Nanobody design against the toxin ParE1

A phenylalanine on a helix of ParE1, a toxin from Planktotalea frisia, lay at the center of the site studied here, with hydrophobic neighbors around it and charged residues nearby. All structures and binding outcomes were computed, and none was tested by experiment.

Target sequence: MSSFFVSDAASLRINEIYRCTRKTWGDPQARKYILGLFDLFDQLARRERPWRVIPAEFGVQGYFTQYEKHFLFWRKRKDGGISILSILAQNMDVANHLSSDAK

Starting nanobody: QVQLQESGGGSVQAGGSLTLSCAASGYTSRIVEMGWFRQAPGKENEGVAAIFRTVGIATYADSVKGRFTISRDNAKDTVYLRMNSLKPEDTAIYYCASRLYGNRDPDGWDYWGQGTQVTVSS

Co-folded model of the target and the binder:
Amino acid sequence: MSSFFVSDAASLRINEIYRCTRKTWGDPQARKYILGLFDLFDQLARRERPWRVIPAEFGVQGYFTQYEKHFLFWRKRKDGGISILSILAQNMDVANHLSSDAK
Amino acid sequence: QVQLQESGGGSVQAGGSLTLSCAASGYTSRIVEMGWFRQAPGKENEGVAAIFRTVGIATYADSVKGRFTISRDNAKDTVYLRMNSLKPEDTAIYYCASRLYGNRDPDGWDYWGQGTQVTVSS
């Protein structure tokens, strides 16, 4: 069964996204954003959404996918599922934050 | 395809505590979120708390914030509602609900339990 797993670093990032979205846009919008994010995780685990290879200069092997205002970083697992490595806002220093999250 | 079984309801005096449990069975790998709702006699169904299965983000109705805590045990496919500082206004049938991947309606829920009665007396 294809599935996804969320790393500790990614989990913390998701919690921050929820909190910030709720503060700025309210509870309904924050819930909508998070539900869409989890649907994307499920779709990627089933290979039903497009992805790109993480550029080599970031020093982390894996893939990324855009979701709204964020980049989602992930790897394939041996069991056929995926691991969610990090979720970073598109204007963040991806190289620095991604290598730290992927440890 | 998902079955939900609540337990832990009962009677308690105001100021007391109860913990409700909801065990999910069936195709539980498709569950993205579980939550608790309540319905008092003559009132509309009201969301109480919900938690995402994967990352544990919890949401609460304002009326219970600070008094109730939702938690999960993914190994047992079970969620809990710890209810502290109970008030007579908390008297209701409490329902467990689950949401599957693909359900984008923030207020939509796919499967429901049979409910468990919570009664808070003065």

Residues were numbered sequentially along each chain, without an antibody numbering scheme. The central residue, target Phe38, was contacted by binder Val32 in CDR1, Phe52 and Val55 in CDR2, and Tyr101 in CDR3. Binder Arg30, Glu33 and Arg104 formed salt bridges with target Asp42, Arg31 and Asp39, respectively. Each candidate carried two changes to the nanobody and was compared with the incumbent, the best design up to that point.

Candidate 1. The p.Phe52Arg and p.Thr59Asp changes in CDR2 severely compromised predicted affinity. Binder Phe52 had packed against target Ile34, Leu35 and Phe38, and Thr59 against target Tyr18. No reliable complex emerged for the candidate. Placing charges against these largely nonpolar surfaces probably carried a desolvation cost, though either change could have been responsible.

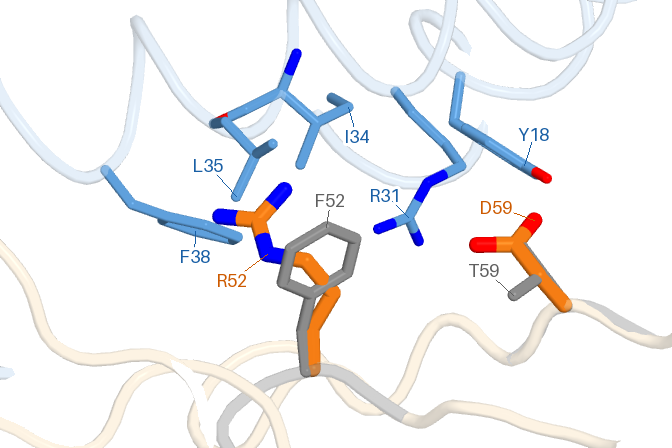
Changes p.Phe52Arg and p.Thr59Asp are laid onto the earlier pose near target Tyr18, Ile34, Leu35 and Phe38, with old side chains gray, new ones orange and target residues blue. In every panel, a dashed line is a polar contact in that particular model; the description keeps to bonds found in a majority of the models.

Candidate 2. What p.Thr54Ile and p.Thr59Ser did in CDR2 was boost predicted binding. Binder Ile54 kept the threonine's contacts with target Phe4 and Val6, both on a strand, and also reached Phe38. Ser59 only grazed target Tyr18 and Arg31. Extra hydrophobic packing at position 54 was a plausible cause, although it was not tested alone. Both changes were carried forward.

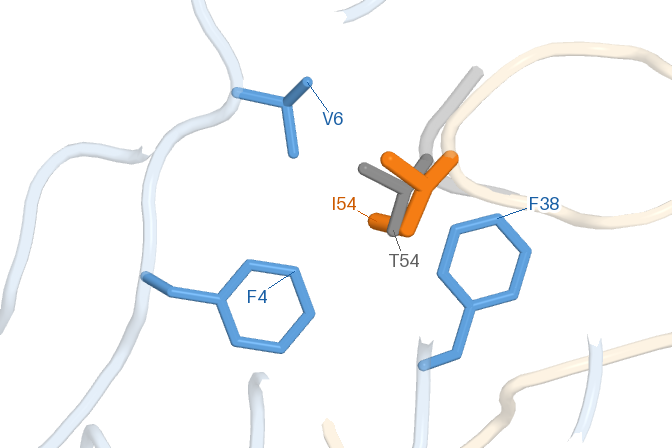
Change p.Thr54Ile is shown with target Phe4, Val6 and Phe38.

Candidate 3. With p.Val32Tyr in CDR1 and p.Phe52Gln in CDR2, predicted affinity fell far below that of the incumbent. Both original residues had rested on target Phe38, and the candidate could not be placed with confidence. Tyrosine may have crowded the space that valine filled, while glutamine offered a polar amide to a hydrophobic patch.

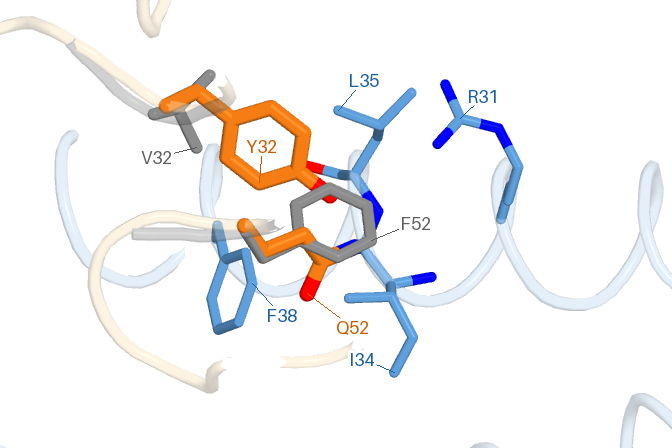
Changes p.Phe52Gln and p.Val32Tyr are laid onto the earlier pose near target Ile34, Leu35 and Phe38.

Candidate 4. The p.Tyr101Gly and p.Gly108Glu changes in CDR3 greatly weakened modeled affinity. Binder Tyr101 had packed against target Phe4, Phe38 and Asp42, whereas Gly108 had made no lasting contact. The new binding mode was uncertain. Loss of the aromatic ring was the likelier cause, but replacing Gly108 could also have disturbed the loop.

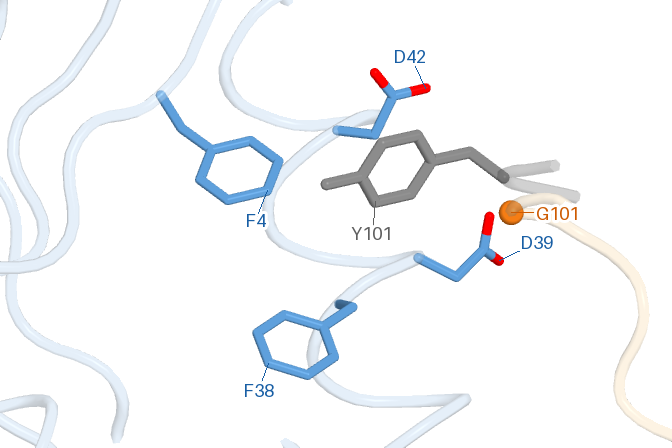
Change p.Tyr101Gly is shown with target Phe4, Phe38 and Asp42.

Candidate 5. The effect of p.Phe52Ile and p.Ile57Met in CDR2 was to reduce predicted binding. Binder Ile52 still met target Ile34, Leu35 and Phe38. Met57 retained target Ile14, Asn15 and Tyr18 and added Ile34. Elsewhere, binder Val32 and Glu33 reached target Leu35, and the Pro106 backbone hydrogen-bonded to target Arg31. These contacts did not explain the decline; the original shapes may simply have fitted better.

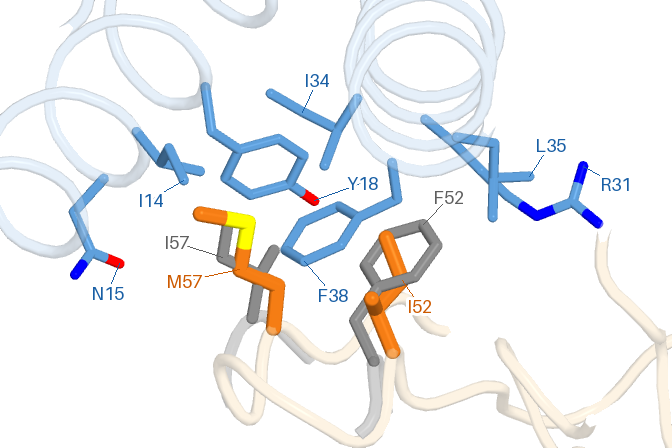
Changes p.Ile57Met and p.Phe52Ile are shown with target Ile14, Tyr18, Ile34, Leu35 and Phe38.

Candidate 6. For p.Tyr101Ser and p.Arg104Lys in CDR3, the prediction was a steep decline from the incumbent. Binder Ser101 touched and hydrogen-bonded to target Asp42 but lost the tyrosine's packing on Phe4 and Phe38. Lys104 kept a positive charge, yet lost the arginine's salt bridge to target Asp39 and its contact with Gly36. The new hydrogen bond apparently could not offset these combined losses.

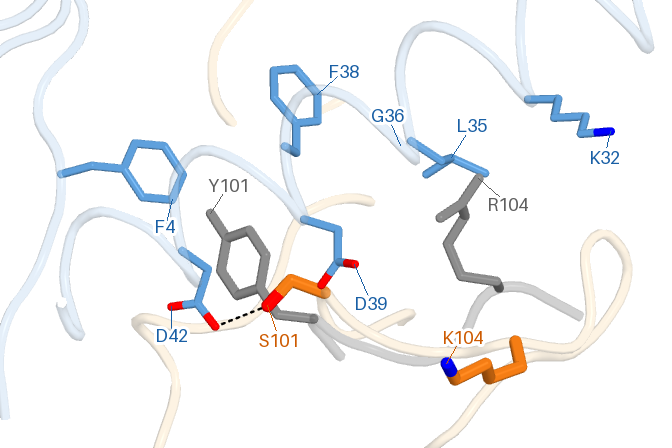
Changes p.Tyr101Ser and p.Arg104Lys are shown with target Phe4, Phe38, Asp39 and Asp42.

Candidate 7. The p.Gly102Lys and p.Arg104Leu changes in CDR3 compromised predicted affinity. Binder Gly102 had made a backbone hydrogen bond to target Asp39; Lys102 lost it and brought a positive charge near target Arg46, suggesting repulsion. Leu104 packed against target Leu35 and Asp39 but could not form a salt bridge. Binder Ile54 also lost contact with target Phe4.

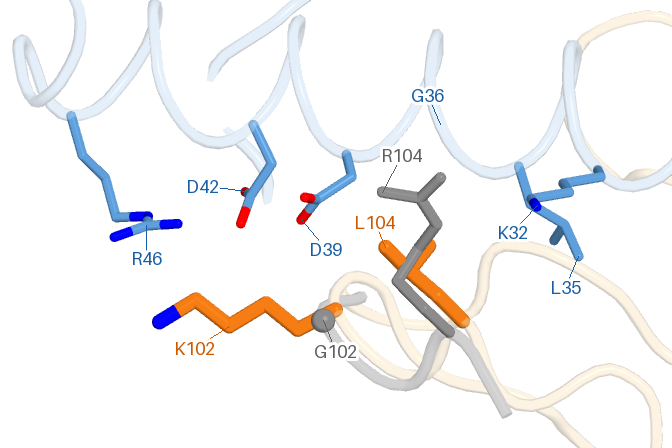
Changes p.Arg104Leu and p.Gly102Lys are shown with target Leu35, Asp39 and Arg46.

Candidate 8. What p.Arg104Pro and p.Pro106Ile did in CDR3 was strengthen modeled binding. Binder Pro104 gave up the arginine's contacts, showing that the salt bridge to target Asp39 was dispensable in this setting. Pro106 had made no persistent contact in the incumbent, whereas Ile106 packed against target Lys32 and hydrogen-bonded through its backbone to Arg31. Binder Val32 also gained target Leu35. Moving the proline may have set the loop in a more suitable shape. Both changes were carried forward.

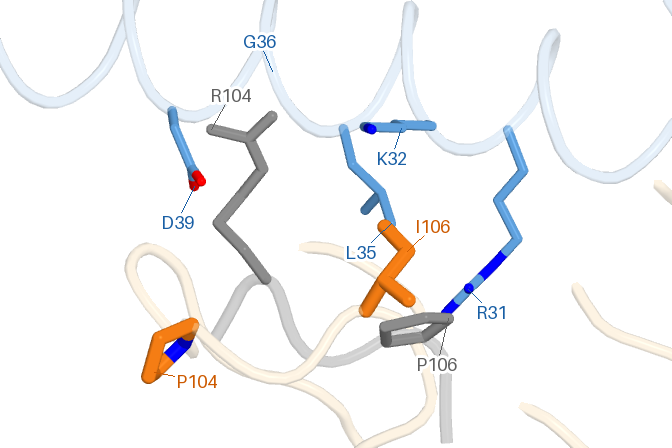
Changes p.Arg104Pro and p.Pro106Ile are shown with target Arg31, Lys32 and Asp39.

Candidate 9. With p.Glu33Leu in CDR1 and p.Phe52Thr in CDR2, expected affinity dropped far below that of the incumbent. Binder Glu33 had formed a salt bridge with target Arg31, and Phe52 had covered Arg31, Ile34, Leu35 and Phe38. No dependable arrangement was found. Leucine could not pair with the arginine's charge, and threonine was probably too small to replace the ring.

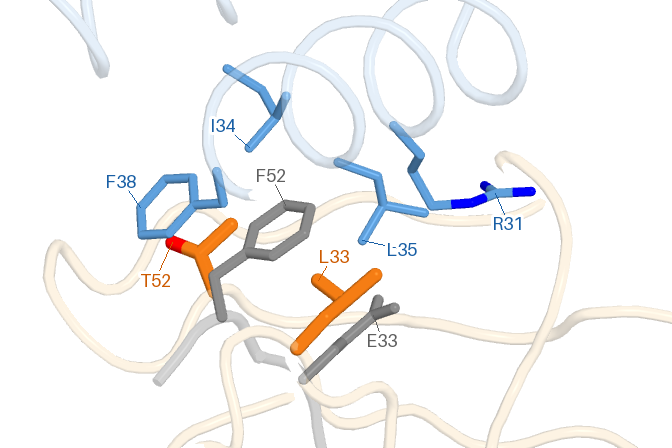
Changes p.Phe52Thr and p.Glu33Leu are shown with target Arg31, Ile34, Leu35 and Phe38.

Candidate 10. The p.Arg99Ile and p.Gly102Lys changes in CDR3 sharply lowered predicted affinity. Binder Arg99 had packed against target Leu35 despite lying near the like charge of Arg31, and the Gly102 backbone had bonded to target Asp39. The candidate's placement was unresolved. Lys102 may again have been repelled by target Arg46, and the branched Ile99 may have fitted poorly.

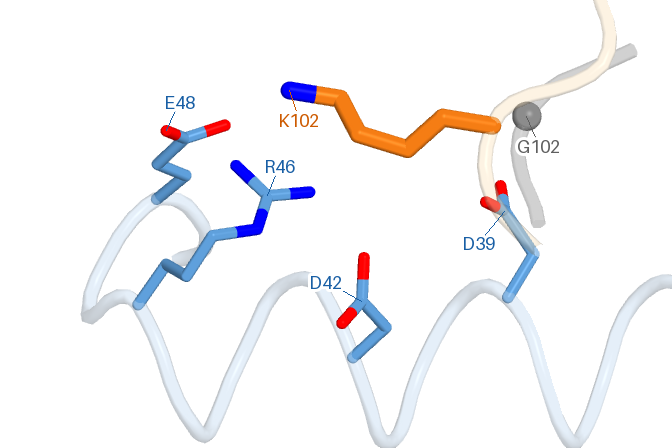
Change p.Gly102Lys is shown with target Asp39, Asp42 and Arg46.

Candidate 11. The effect of p.Val55Asp and p.Ile57Leu in CDR2 was to reduce computed binding greatly. Binder Val55 had lain against target Ile14 and Phe38, and Ile57 against target Ile14, Asn15 and Tyr18. Modeling gave no trustworthy complex. Burying a carboxylate among hydrophobic residues seemed the larger liability, although leucine's different branching could have contributed.

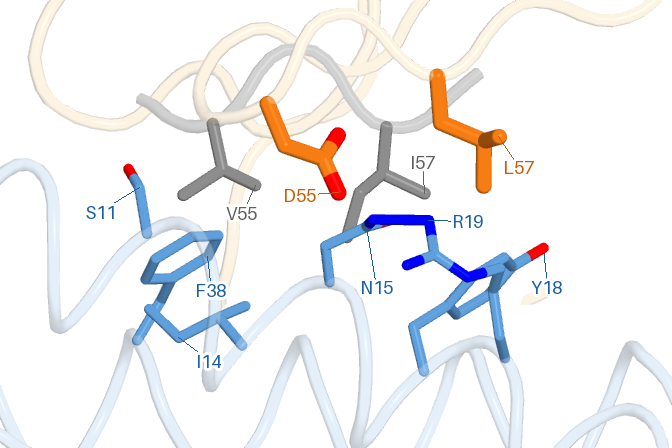
Changes p.Val55Asp and p.Ile57Leu are shown with target Ile14, Asn15, Tyr18 and Phe38.

Candidate 12. For p.Tyr101Gly and p.Ile106Asn in CDR3, the prediction was a large decline from the incumbent. The changes removed the ring lying on target Phe4 and Phe38 and put a polar side chain where isoleucine had packed against target Lys32. The pose was uncertain. As in candidates 4 and 6, the missing ring offered a likely explanation.

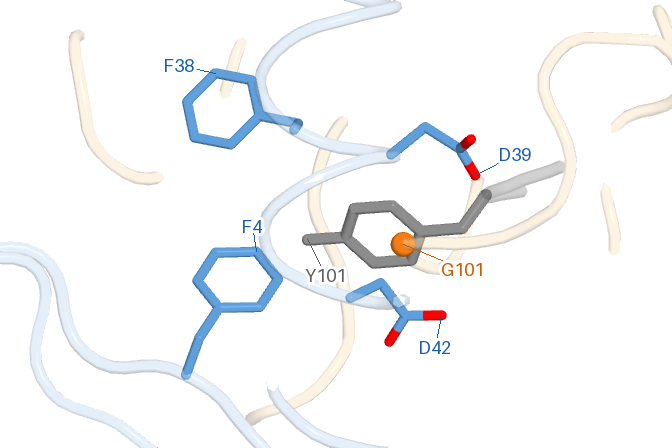
Change p.Tyr101Gly is shown with target Phe4, Phe38, Asp39 and Asp42.

Candidate 13. The p.Arg53Pro change in CDR2 and p.Gly102Asn in CDR3 together boosted predicted affinity. Binder position 53 made no sustained contact before or after. Asn102 kept the backbone hydrogen bond to target Asp39, packed against that residue and added hydrogen bonds to target Asp42 and Gln43. A short, neutral amide seemed to suit this polar edge better than lysine had, though Pro53 may also have helped by stiffening CDR2. Both changes were carried forward.

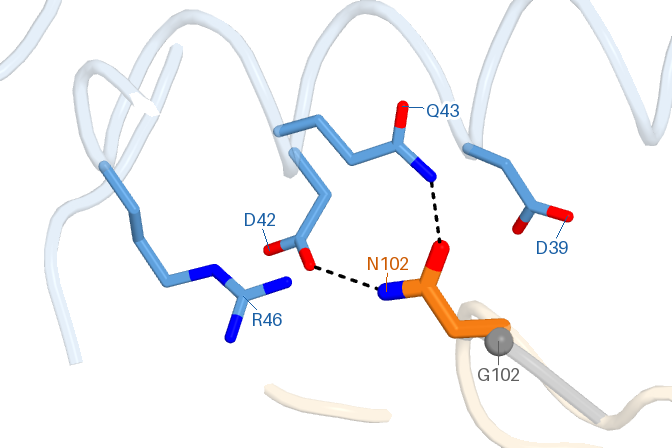
Change p.Gly102Asn is shown with target Asp39, Asp42 and Gln43.

Candidate 14. What p.Arg99Tyr and p.Tyr101Phe did in CDR3 was leave predicted binding about as it was. Binder Tyr99 kept the packing on target Leu35 without the like charge near Arg31. Phe101 retained target Phe4, Phe38 and Asp42, suggesting that the ring mattered more than the hydroxyl. Binder Ile106 gained target Leu35, while Asn102 lost its packing on target Asp39. The incumbent was retained.

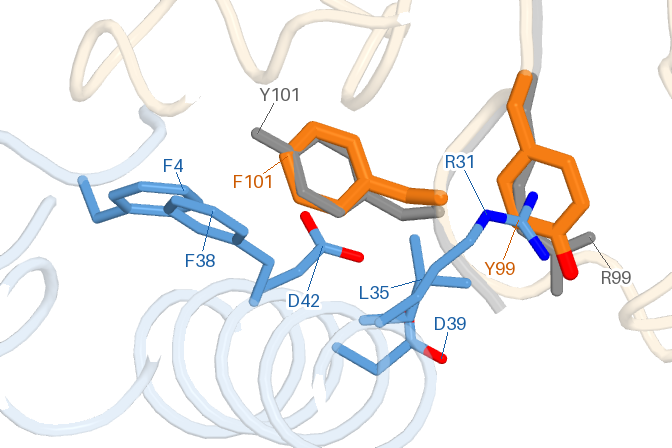
Changes p.Tyr101Phe and p.Arg99Tyr are shown with target Phe4, Arg31, Leu35 and Phe38.

Candidate 15. With p.Ile57Phe and p.Ser59Pro in CDR2, modeled affinity fell well short of the incumbent's, a large loss. Binder Phe57 kept target Ile14 and Tyr18 but exchanged Asn15 for Ile34. Pro59, like serine, only brushed target Tyr18. Such modest shifts did not explain the size of the loss; the bulky ring may have fitted badly, or proline may have distorted the backbone.

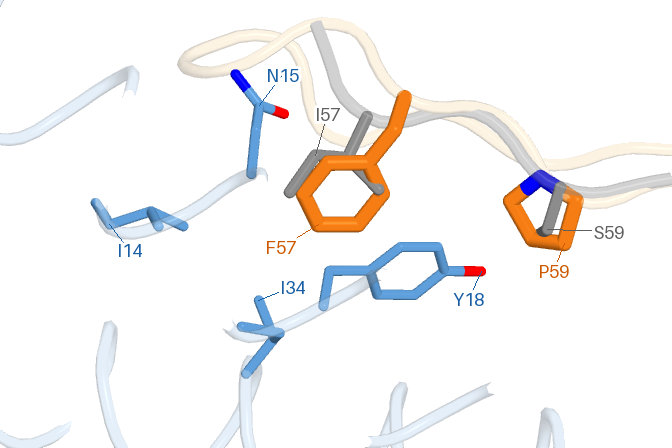
Changes p.Ile57Phe and p.Ser59Pro are shown with target Ile14, Asn15, Tyr18 and Ile34.

Candidate 16. The p.Ile57Phe change in CDR2 and p.Tyr101Gly in CDR3 severely compromised expected affinity. They altered the packing on target Ile14, Asn15 and Tyr18 and removed the ring from target Phe4 and Phe38, and no convincing complex resulted. Each change had already appeared in a much poorer candidate, so their shares could not be separated.

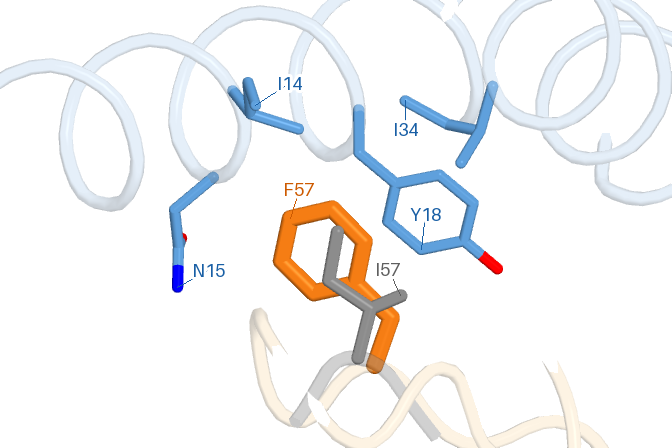
Change p.Ile57Phe is shown with target Ile14, Asn15, Tyr18 and Ile34.

Candidate 17. The effect of p.Val32Leu in CDR1 and p.Trp109Phe in CDR3 was to reduce predicted binding sharply. Binder Leu32 still met target Leu35 and Phe38, and position 109 still only skimmed target Arg31. However, binder Glu33 lost its packing on target Arg31, Arg99 lost target Leu35, and Asn102 lost its backbone bond to target Asp39, while Ile106 gained target Leu35. These scattered effects suggested that the larger leucine or the smaller ring had shifted the loops.

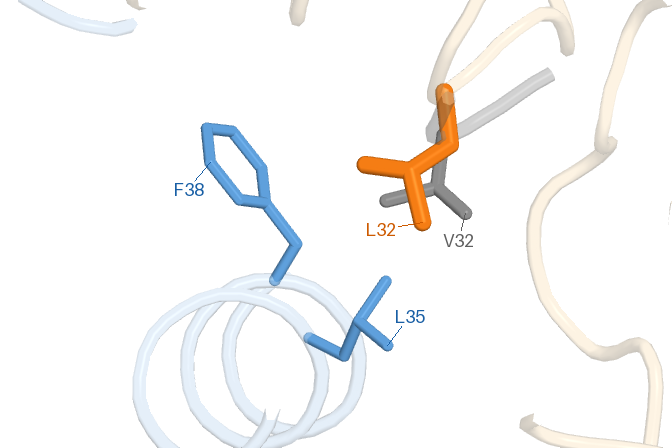
Change p.Val32Leu is shown with target Leu35 and Phe38.

Candidate 13 was the best design overall, with a confidently modeled interface and far better predicted binding than the start. It carried p.Arg53Pro, p.Thr54Ile, p.Thr59Ser, p.Gly102Asn, p.Arg104Pro and p.Pro106Ile.

Final nanobody: QVQLQESGGGSVQAGGSLTLSCAASGYTSRIVEMGWFRQAPGKENEGVAAIFPIVGIASYADSVKGRFTISRDNAKDTVYLRMNSLKPEDTAIYYCASRLYNNPDIDGWDYWGQGTQVTVSS

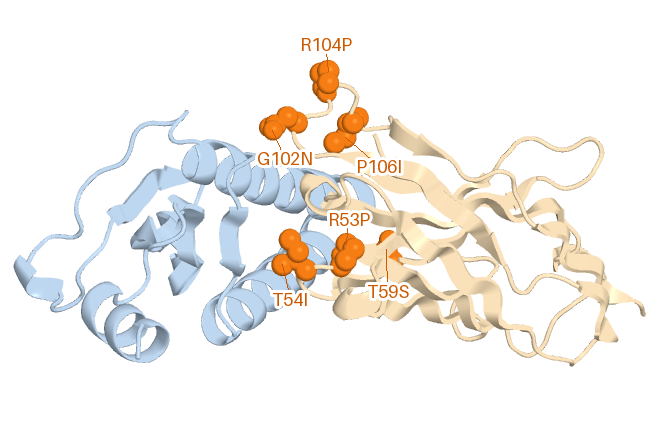
The final complex is shown with the target pale blue, the binder pale orange and the side chains that differ from the start as orange spheres.

Although paired changes left individual contributions uncertain, the predictions favored close hydrophobic packing around target Phe38: aromatic rings at binder positions 52 and 101, valines at 32 and 55, and isoleucine at 54, with Ile57 covering target Ile14 and Tyr18. At the polar margins, they favored keeping binder Glu33 opposite target Arg31, placing Asn102 beside target Asp39, Asp42 and Gln43, and combining Pro104 with Ile106 near target Lys32, even at the cost of a salt bridge. They disfavored charged or polar residues on the hydrophobic patch, loss of either ring, larger side chains at binder positions 32 and 57, and lysine at 102 near target Arg46.